# Side-chain replacements in a minibinder against a Mor transcription activator domain-containing protein

The target is a Mor transcription activator domain-containing protein.

Target sequence: MKFPDLSAIDISQLPHSLQALIECIGIENAYQLTCAYGGRPKYIPKHRERSKLAELLPGEALDALIKRFAGVALEIPKADHFMRQLRNLQIQKESANGLSRSLLADKYGLSLRQIGNIRRQELCVR

Starting binder sequence: HMSRAEQIADKREEIARIKRFLRVLQAMLDSVRRQLRTAGGGRRRDLQQQERDLIEDMENVRADLREAQRQLRALQ

Modelled complex:
Amino acid sequence: MKFPDLSAIDISQLPHSLQALIECIGIENAYQLTCAYGGRPKYIPKHRERSKLAELLPGEALDALIKRFAGVALEIPKADHFMRQLRNLQIQKESANGLSRSLLADKYGLSLRQIGNIRRQELCVR
Amino acid sequence: HMSRAEQIADKREEIARIKRFLRVLQAMLDSVRRQLRTAGGGRRRDLQQQERDLIEDMENVRADLREAQRQLRALQ
């Protein structure tokens, strides 16, 4: 799976649990973890050799996760937190390029009110 | 320095936490299996992956439980 450009994510608006995960393993690894296990508890085994997370995470990130969370059922935040910000940024870009509110609402499956709210966020300081 | 009695109490609490989490995983697995009875297409594929992941987590939890139980026996 290709990674979206995560550089535009406003980390301060994410849940504190997701911010802690990003601090532990980095934003790209946190994104992958939310995509694979988001909205579910995930057991972090005490021993590296038992962890299927090695198939998902680089060794350094897995070591950090185990150091902090081994033997814990870690509640993994939903990937939706990333996806909503990325969607809204794309809507703002397309709106600035001339797509109408009606076309944006249809394309993204949102109400005209929601599109209006997202567009107004561009006019405010982030 | 933890005393032997403190080590035993800590290990017993660890074992209790692991057992509680196994019950959570079992409930989640039961829920996934119920949803699979009516799921098709991409939703079915996603649920099958969740089922495999849960089974793997439960195996890892059981292995950690057996290790903790062995450690408790060694303390007693």

All structures and the effects of all sequence changes are inferred from computational predictions, not measured.

## Trial 1: D64Y

Replacing Asp64, on the binder's second helix, with tyrosine is predicted to be harmful. In the starting design, the aspartate hydrogen-bonds to the target's Tyr43, rests against Tyr43 and Lys46, and forms a salt bridge with Arg50. The variant cannot be placed reliably on the target, so its contacts are unknown. A bulky, neutral ring probably cannot stand in for a short carboxylate that serves both a hydrogen-bond partner and a positive charge. Asp64 stays.

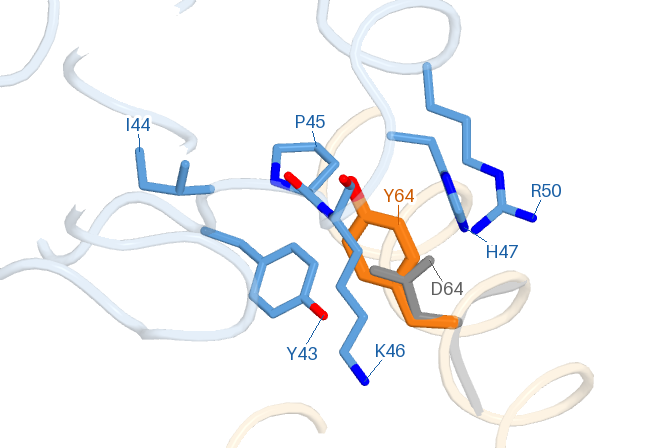
D64Y laid onto the starting design's pose, with the old side chain in gray, the new one in orange and target residues, including Tyr43, Lys46 and Arg50, in blue. Here and below, any dashes link polar atoms that lie close in one sampled model; the discussion ignores those that don't recur across predictions.

## Trial 2: A63W

Tryptophan in place of Ala63, also on the second helix, is predicted to be harmless, leaving the design about level with the start. Alanine touches only the target's Arg50, while the large indole reaches His47 as well. Meanwhile, binder Glu67 stops packing against that histidine, and binder Gln50 loses contact with target Arg40. The gains and losses may cancel, and the replacement is not kept.

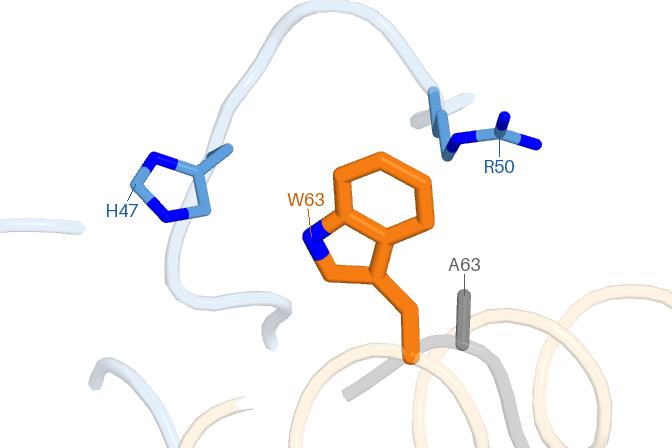
A63W beside the target's His47 and Arg50.

## Trial 3: A63R

Arginine at the same position is predicted to make little difference. Like alanine, it lies against the target's Arg50, but it now brings two positive charges together. Elsewhere, a similar pairing between binder Lys11 and target Lys46 disappears, which may offset the cost. Position 63 seems to tolerate very different side chains without profiting from them, and the alanine remains.

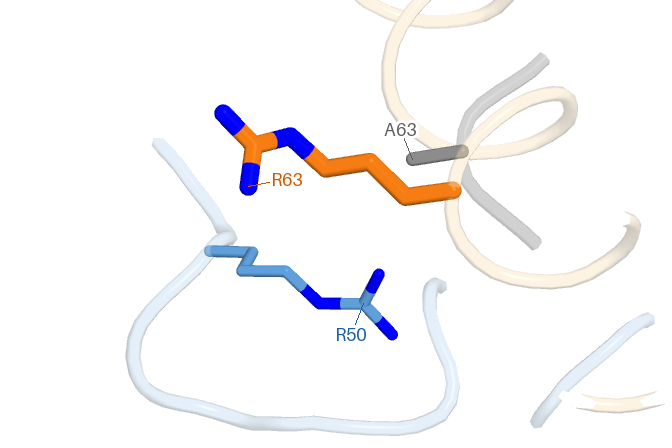
A63R next to the target's Arg50.

## Trial 4: D57M

The replacement of Asp57 with methionine, midway along the second helix, is predicted to be harmful. The aspartate sits against the target's Lys42 and Tyr43, making a salt bridge to the lysine and a hydrogen bond to the tyrosine's backbone. Methionine has no charge and is a poor hydrogen-bond partner. No dependable model of the complex emerges for this variant, but losing those polar links to the target's strand is the likely cause. The starting design is retained.

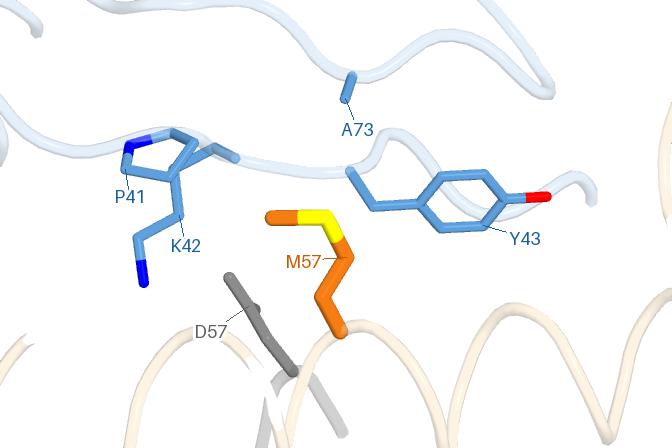
D57M with the target's Pro41, Lys42, Tyr43 and Ala73.

## Trial 5: D57Q

Changing Asp57 to glutamine is also predicted to be harmful. Again, the binder's placement is too uncertain to reveal new contacts. Glutamine can form hydrogen bonds, but it is one carbon longer and cannot make a salt bridge with the target's Lys42. Taken with the methionine result, this suggests that polarity alone is insufficient, and that the site needs aspartate's charge, its short reach or both. Asp57 is kept.

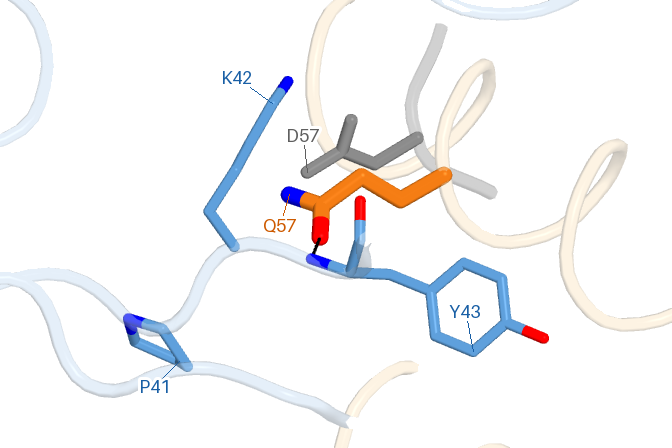
D57Q alongside the target's Pro41, Lys42 and Tyr43.

## Trial 6: E67K

Lysine replaces Glu67, toward the end of the second helix, and the predicted effect is harmful. The glutamate leans on and hydrogen-bonds to the target's His47, and it pairs with the charge of Arg50. The lysine variant has no trustworthy modelled position. Reversing the charge plausibly turns attraction to this basic patch into repulsion. The starting design remains the best design so far.

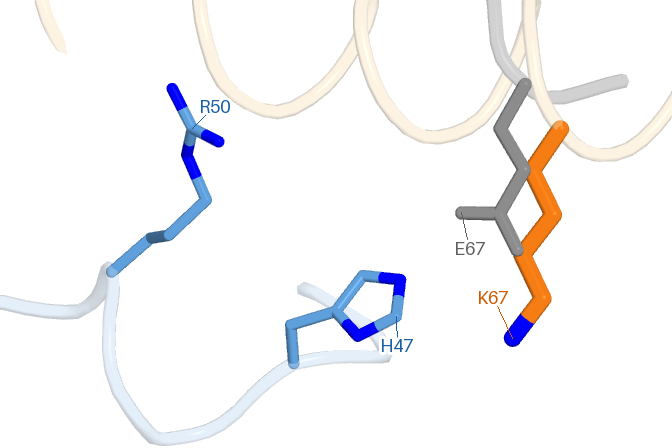
E67K near the target's His47 and Arg50.

## Trial 7: V61A

Trimming Val61 to alanine on the second helix is predicted to be helpful. Both side chains touch the target's Tyr43, so removing two methyl groups preserves that contact. On the binder's first helix, Phe21 gains a contact with target Lys42. The helices may settle a little differently against the target's strand, though the contacts give no firm explanation. The Ala61 variant becomes the best design so far.

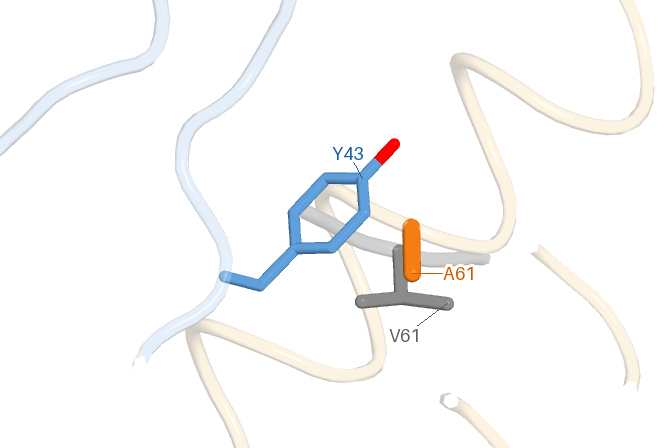
V61A against the target's Tyr43.

## Trial 8: F21T

On the first helix, exchanging Phe21 for threonine is predicted to be helpful. The phenyl ring spreads across the target's Pro41, Lys42, Tyr43 and Ala73. Threonine keeps the contacts with Tyr43 and Ala73 and adds a hydrogen bond to the backbone of target Gly71. A strand can expose backbone groups that a hydroxyl satisfies and a phenyl ring cannot, and that bond may be worth more than the lost nonpolar surface. Thr21 is carried forward with Ala61.

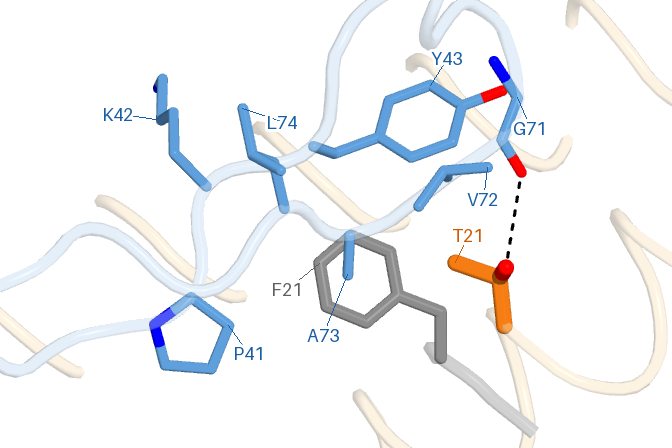
F21T among target residues including Pro41, Lys42, Tyr43, Gly71 and Ala73.

## Trial 9: A61T

Threonine in place of Ala61 is predicted to be very harmful. It still touches the target's Tyr43, but binder Thr21 loses its hydrogen bond to the backbone of target Gly71. A replacement on one helix can thus alter a contact made by the other. The new hydroxyl may also be poorly satisfied beside the aromatic ring, since shielding a polar group from water is costly when it finds no partner. Ala61 stays.

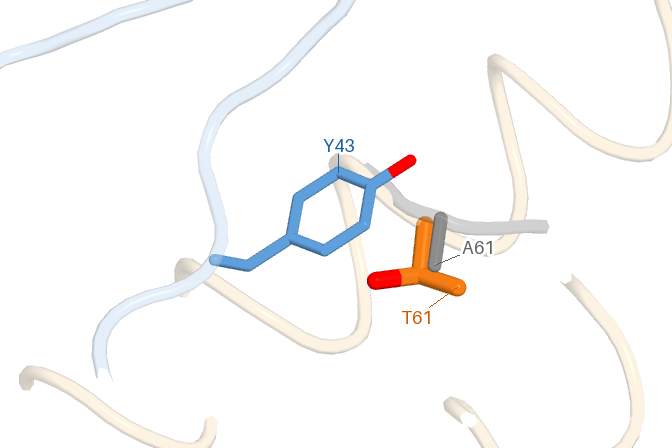
A61T beside the target's Tyr43.

## Trial 10: E56Q

Converting Glu56 to glutamine on the second helix is predicted to be harmless, with no clear gain. In the best design so far, the glutamate lies along the target's Lys52 and forms a salt bridge with it. Glutamine, similar in shape but neutral, keeps the contact and gives up the bridge. This charge pair appears dispensable, perhaps because surrounding water screens it. The design keeps Glu56.

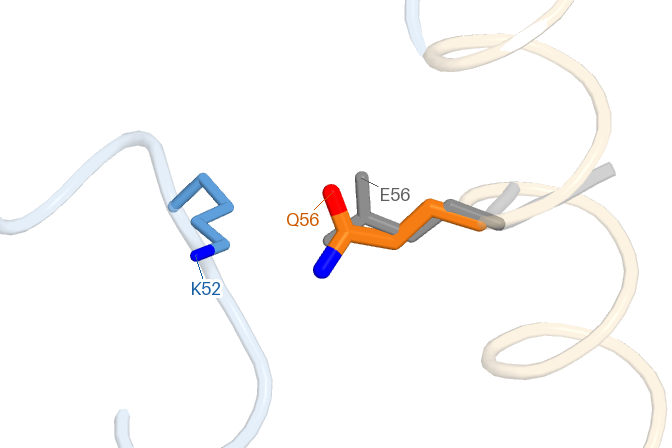
E56Q with the target's Lys52.

## Trial 11: A61I

With isoleucine replacing Ala61, the predicted effect is neutral. Contact with the target's Tyr43 persists, and binder Glu56 gains a salt bridge to target Lys42. In exchange, binder Thr21 loses its hydrogen bond to target Gly71, and binder Asp64 its salt bridge to target Arg50.

Isoleucine is larger than valine or threonine, so size alone cannot explain the results at position 61. Nor can the lost Gly71 bond fully account for threonine's poor showing, which may owe more to its polarity. Ala61 is retained.

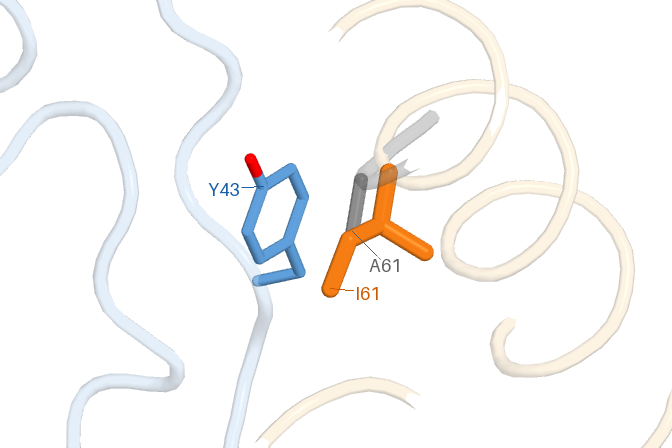
A61I next to the target's Tyr43.

## Trial 12: M28A

Shortening Met28 to alanine on the first helix is predicted to be helpful. Either residue touches the target's Pro41, and the only other change is that binder Asn60 loses contact with target Pro45. These contacts do not explain the improvement. One possibility is that alanine covers the proline without the cost of immobilizing a long, flexible side chain. Ala28 joins Thr21 and Ala61 in the best design so far.

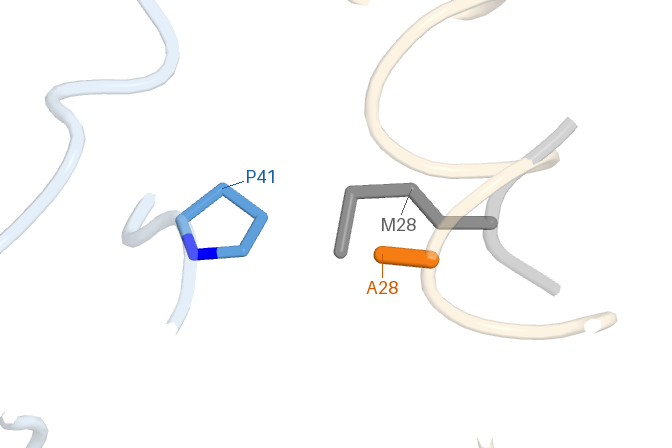
M28A against the target's Pro41.

## Trial 13: E67D

Aspartate in place of Glu67 is predicted to be harmless but no better. In the best design so far, the glutamate touches and hydrogen-bonds to the target's His47, without its earlier bridge to Arg50. The shorter aspartate leaves the histidine and forms that salt bridge, while binder Asn60 also comes to rest against target Arg50. Given the lysine result, negative charge seems to matter more here than the particular partner. Glu67 remains.

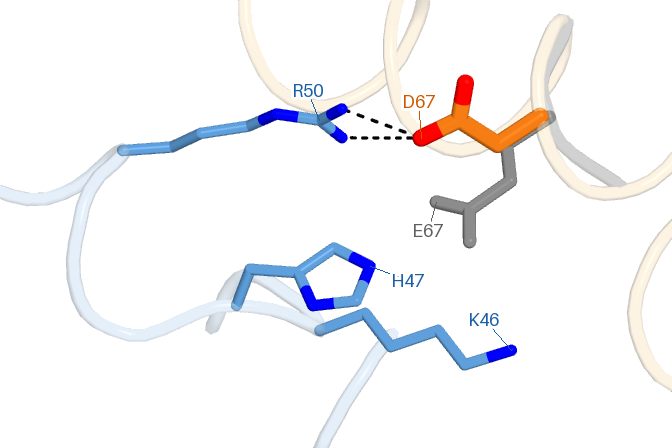
E67D near the target's Lys46, His47 and Arg50.

## Trial 14: R17E

Switching Arg17 to glutamate on the first helix is predicted to be harmful. The arginine only grazes the target's Ala70, Gly71 and Val72, and glutamate brushes the latter two. Binder Val24 gains contact with target Pro41, and binder Lys11 is no longer close to the like charge of target Lys46. Both shifts look benign, so the contacts leave the outcome unexplained. Arg17 is kept, a reminder that light contact does not make a position free to change.

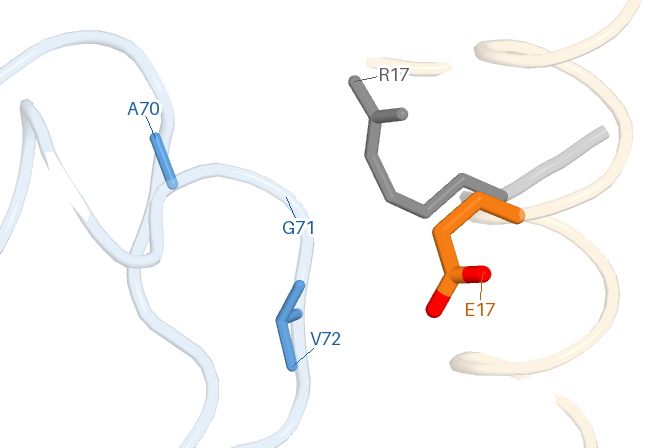
R17E alongside the target's Ala70, Gly71 and Val72.

## Trial 15: A28Y

Putting tyrosine in place of Ala28 is predicted to leave the design about as good as before. The ring maintains contact with the target's Pro41, and the residue adds a hydrogen bond to target Glu75. There is evidently room for bulk, so methionine's disadvantage is unlikely to be simple crowding. The new bond may only replace those that both groups would otherwise make with water. Ala28 stays.

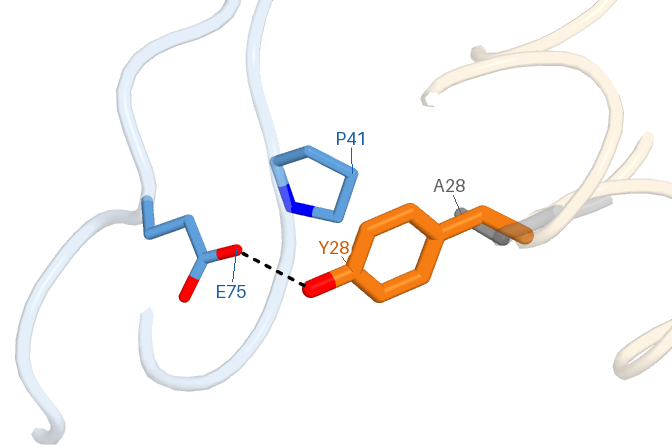
A28Y with the target's Pro41 and Glu75.

## Trial 16: T21S

Serine replaces Thr21, a change predicted to be helpful. Threonine touches the target's Tyr43, Val72 and Ala73 and hydrogen-bonds to the backbone of Gly71. Serine gives up the Val72 contact but bonds to the backbones of both Gly71 and Ala73. Nearby, binder Arg17 now rests on target Gly71, and binder Val24 on target Pro41 and Ala73. Removing a methyl group probably lets the hydroxyl, and the helix around it, fit the strand more closely. Ser21 is carried forward.

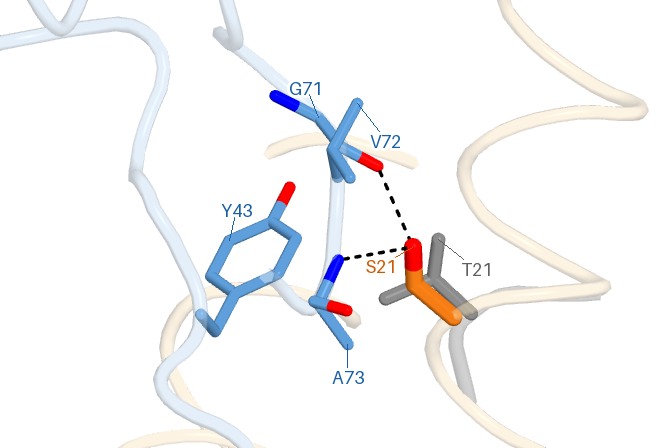
T21S among the target's Tyr43, Gly71, Val72 and Ala73.

## Trial 17: N60H

Histidine in place of Asn60, on the second helix, is predicted to be harmless without offering an advantage. Both residues touch the target's Tyr43, but only asparagine hydrogen-bonds to the backbone of target Arg50. New links elsewhere may compensate: binder Asp53 forms a salt bridge with target Lys52, and binder Gln71 a hydrogen bond with target Lys46. The best design so far keeps Asn60.

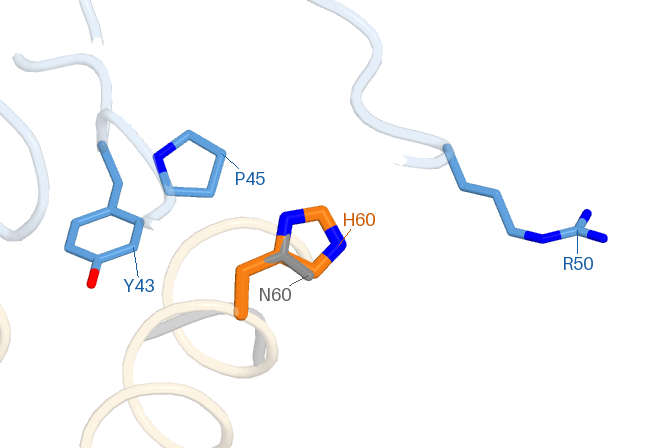
N60H beside the target's Tyr43, Pro45 and Arg50.

## Trial 18: E67D

Replacing Glu67 with aspartate, now in the design carrying Ser21, is again predicted to be neutral. As before, the packing and hydrogen bond with the target's His47 give way to a salt bridge with its Arg50. The two acids appear interchangeable whether binder position 21 holds threonine or serine, and Glu67 is retained.

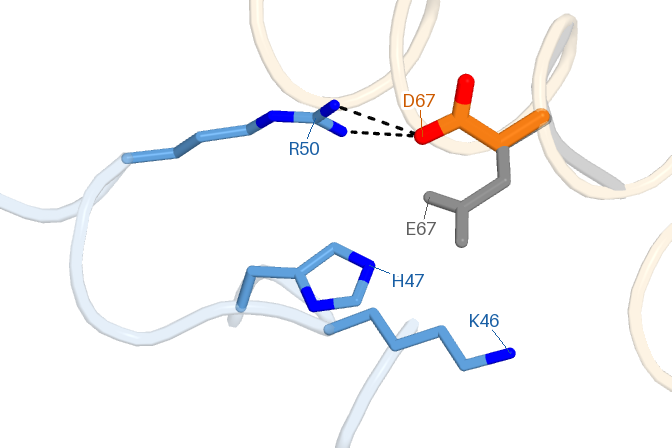
E67D with the target's Lys46, His47 and Arg50.

## The best design and what the target wants

The best design overall comes from trial 16. It differs from the start by F21S, M28A and V61A, and it is predicted to be far better.

Final binder sequence: HMSRAEQIADKREEIARIKRSLRVLQAALDSVRRQLRTAGGGRRRDLQQQERDLIEDMENARADLREAQRQLRALQ

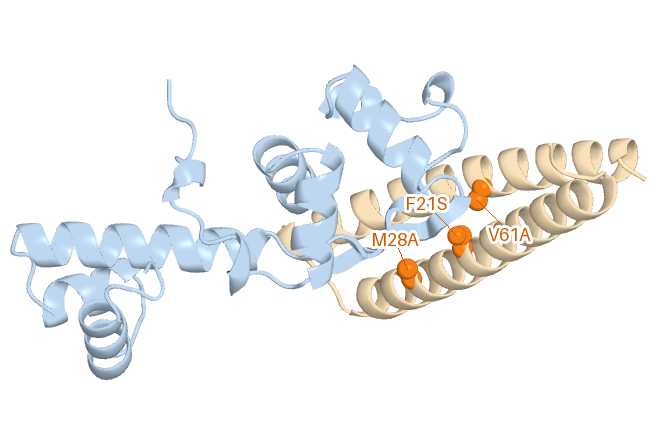
The whole final complex, with the target in pale blue, the binder in pale orange and the side chains that differ from the start as orange spheres.

The predictions favor an acidic second helix facing the target's basic residues. Binder Asp57 pairs with target Lys42 and bonds to the backbone of Tyr43, while binder Asp64 engages target Tyr43, Lys46 and Arg50. Binder position 67 does about equally well with either acid. The charge on binder Glu56 seems optional, and positions 60 and 63 tolerate the alternatives tried.

On the first helix, the predictions favor a small hydroxyl-bearing side chain at position 21, with serine the best of those tried, reaching the backbone of the target's Gly71 and Ala73. Binder Val24, Leu25 and Ala28 supply nonpolar contact around target Pro41. Alanine or tyrosine suits binder position 28, and alanine or isoleucine suits position 61, opposite target Tyr43.

The choices to avoid in the binder, according to the predictions, are threonine at 61 above all, charge reversals at 17 and 67, larger neutral residues in place of Asp57 or Asp64, and phenylalanine at 21. Overall, this target appears to reward short, well-placed polar groups beside compact nonpolar contacts more than it rewards added bulk.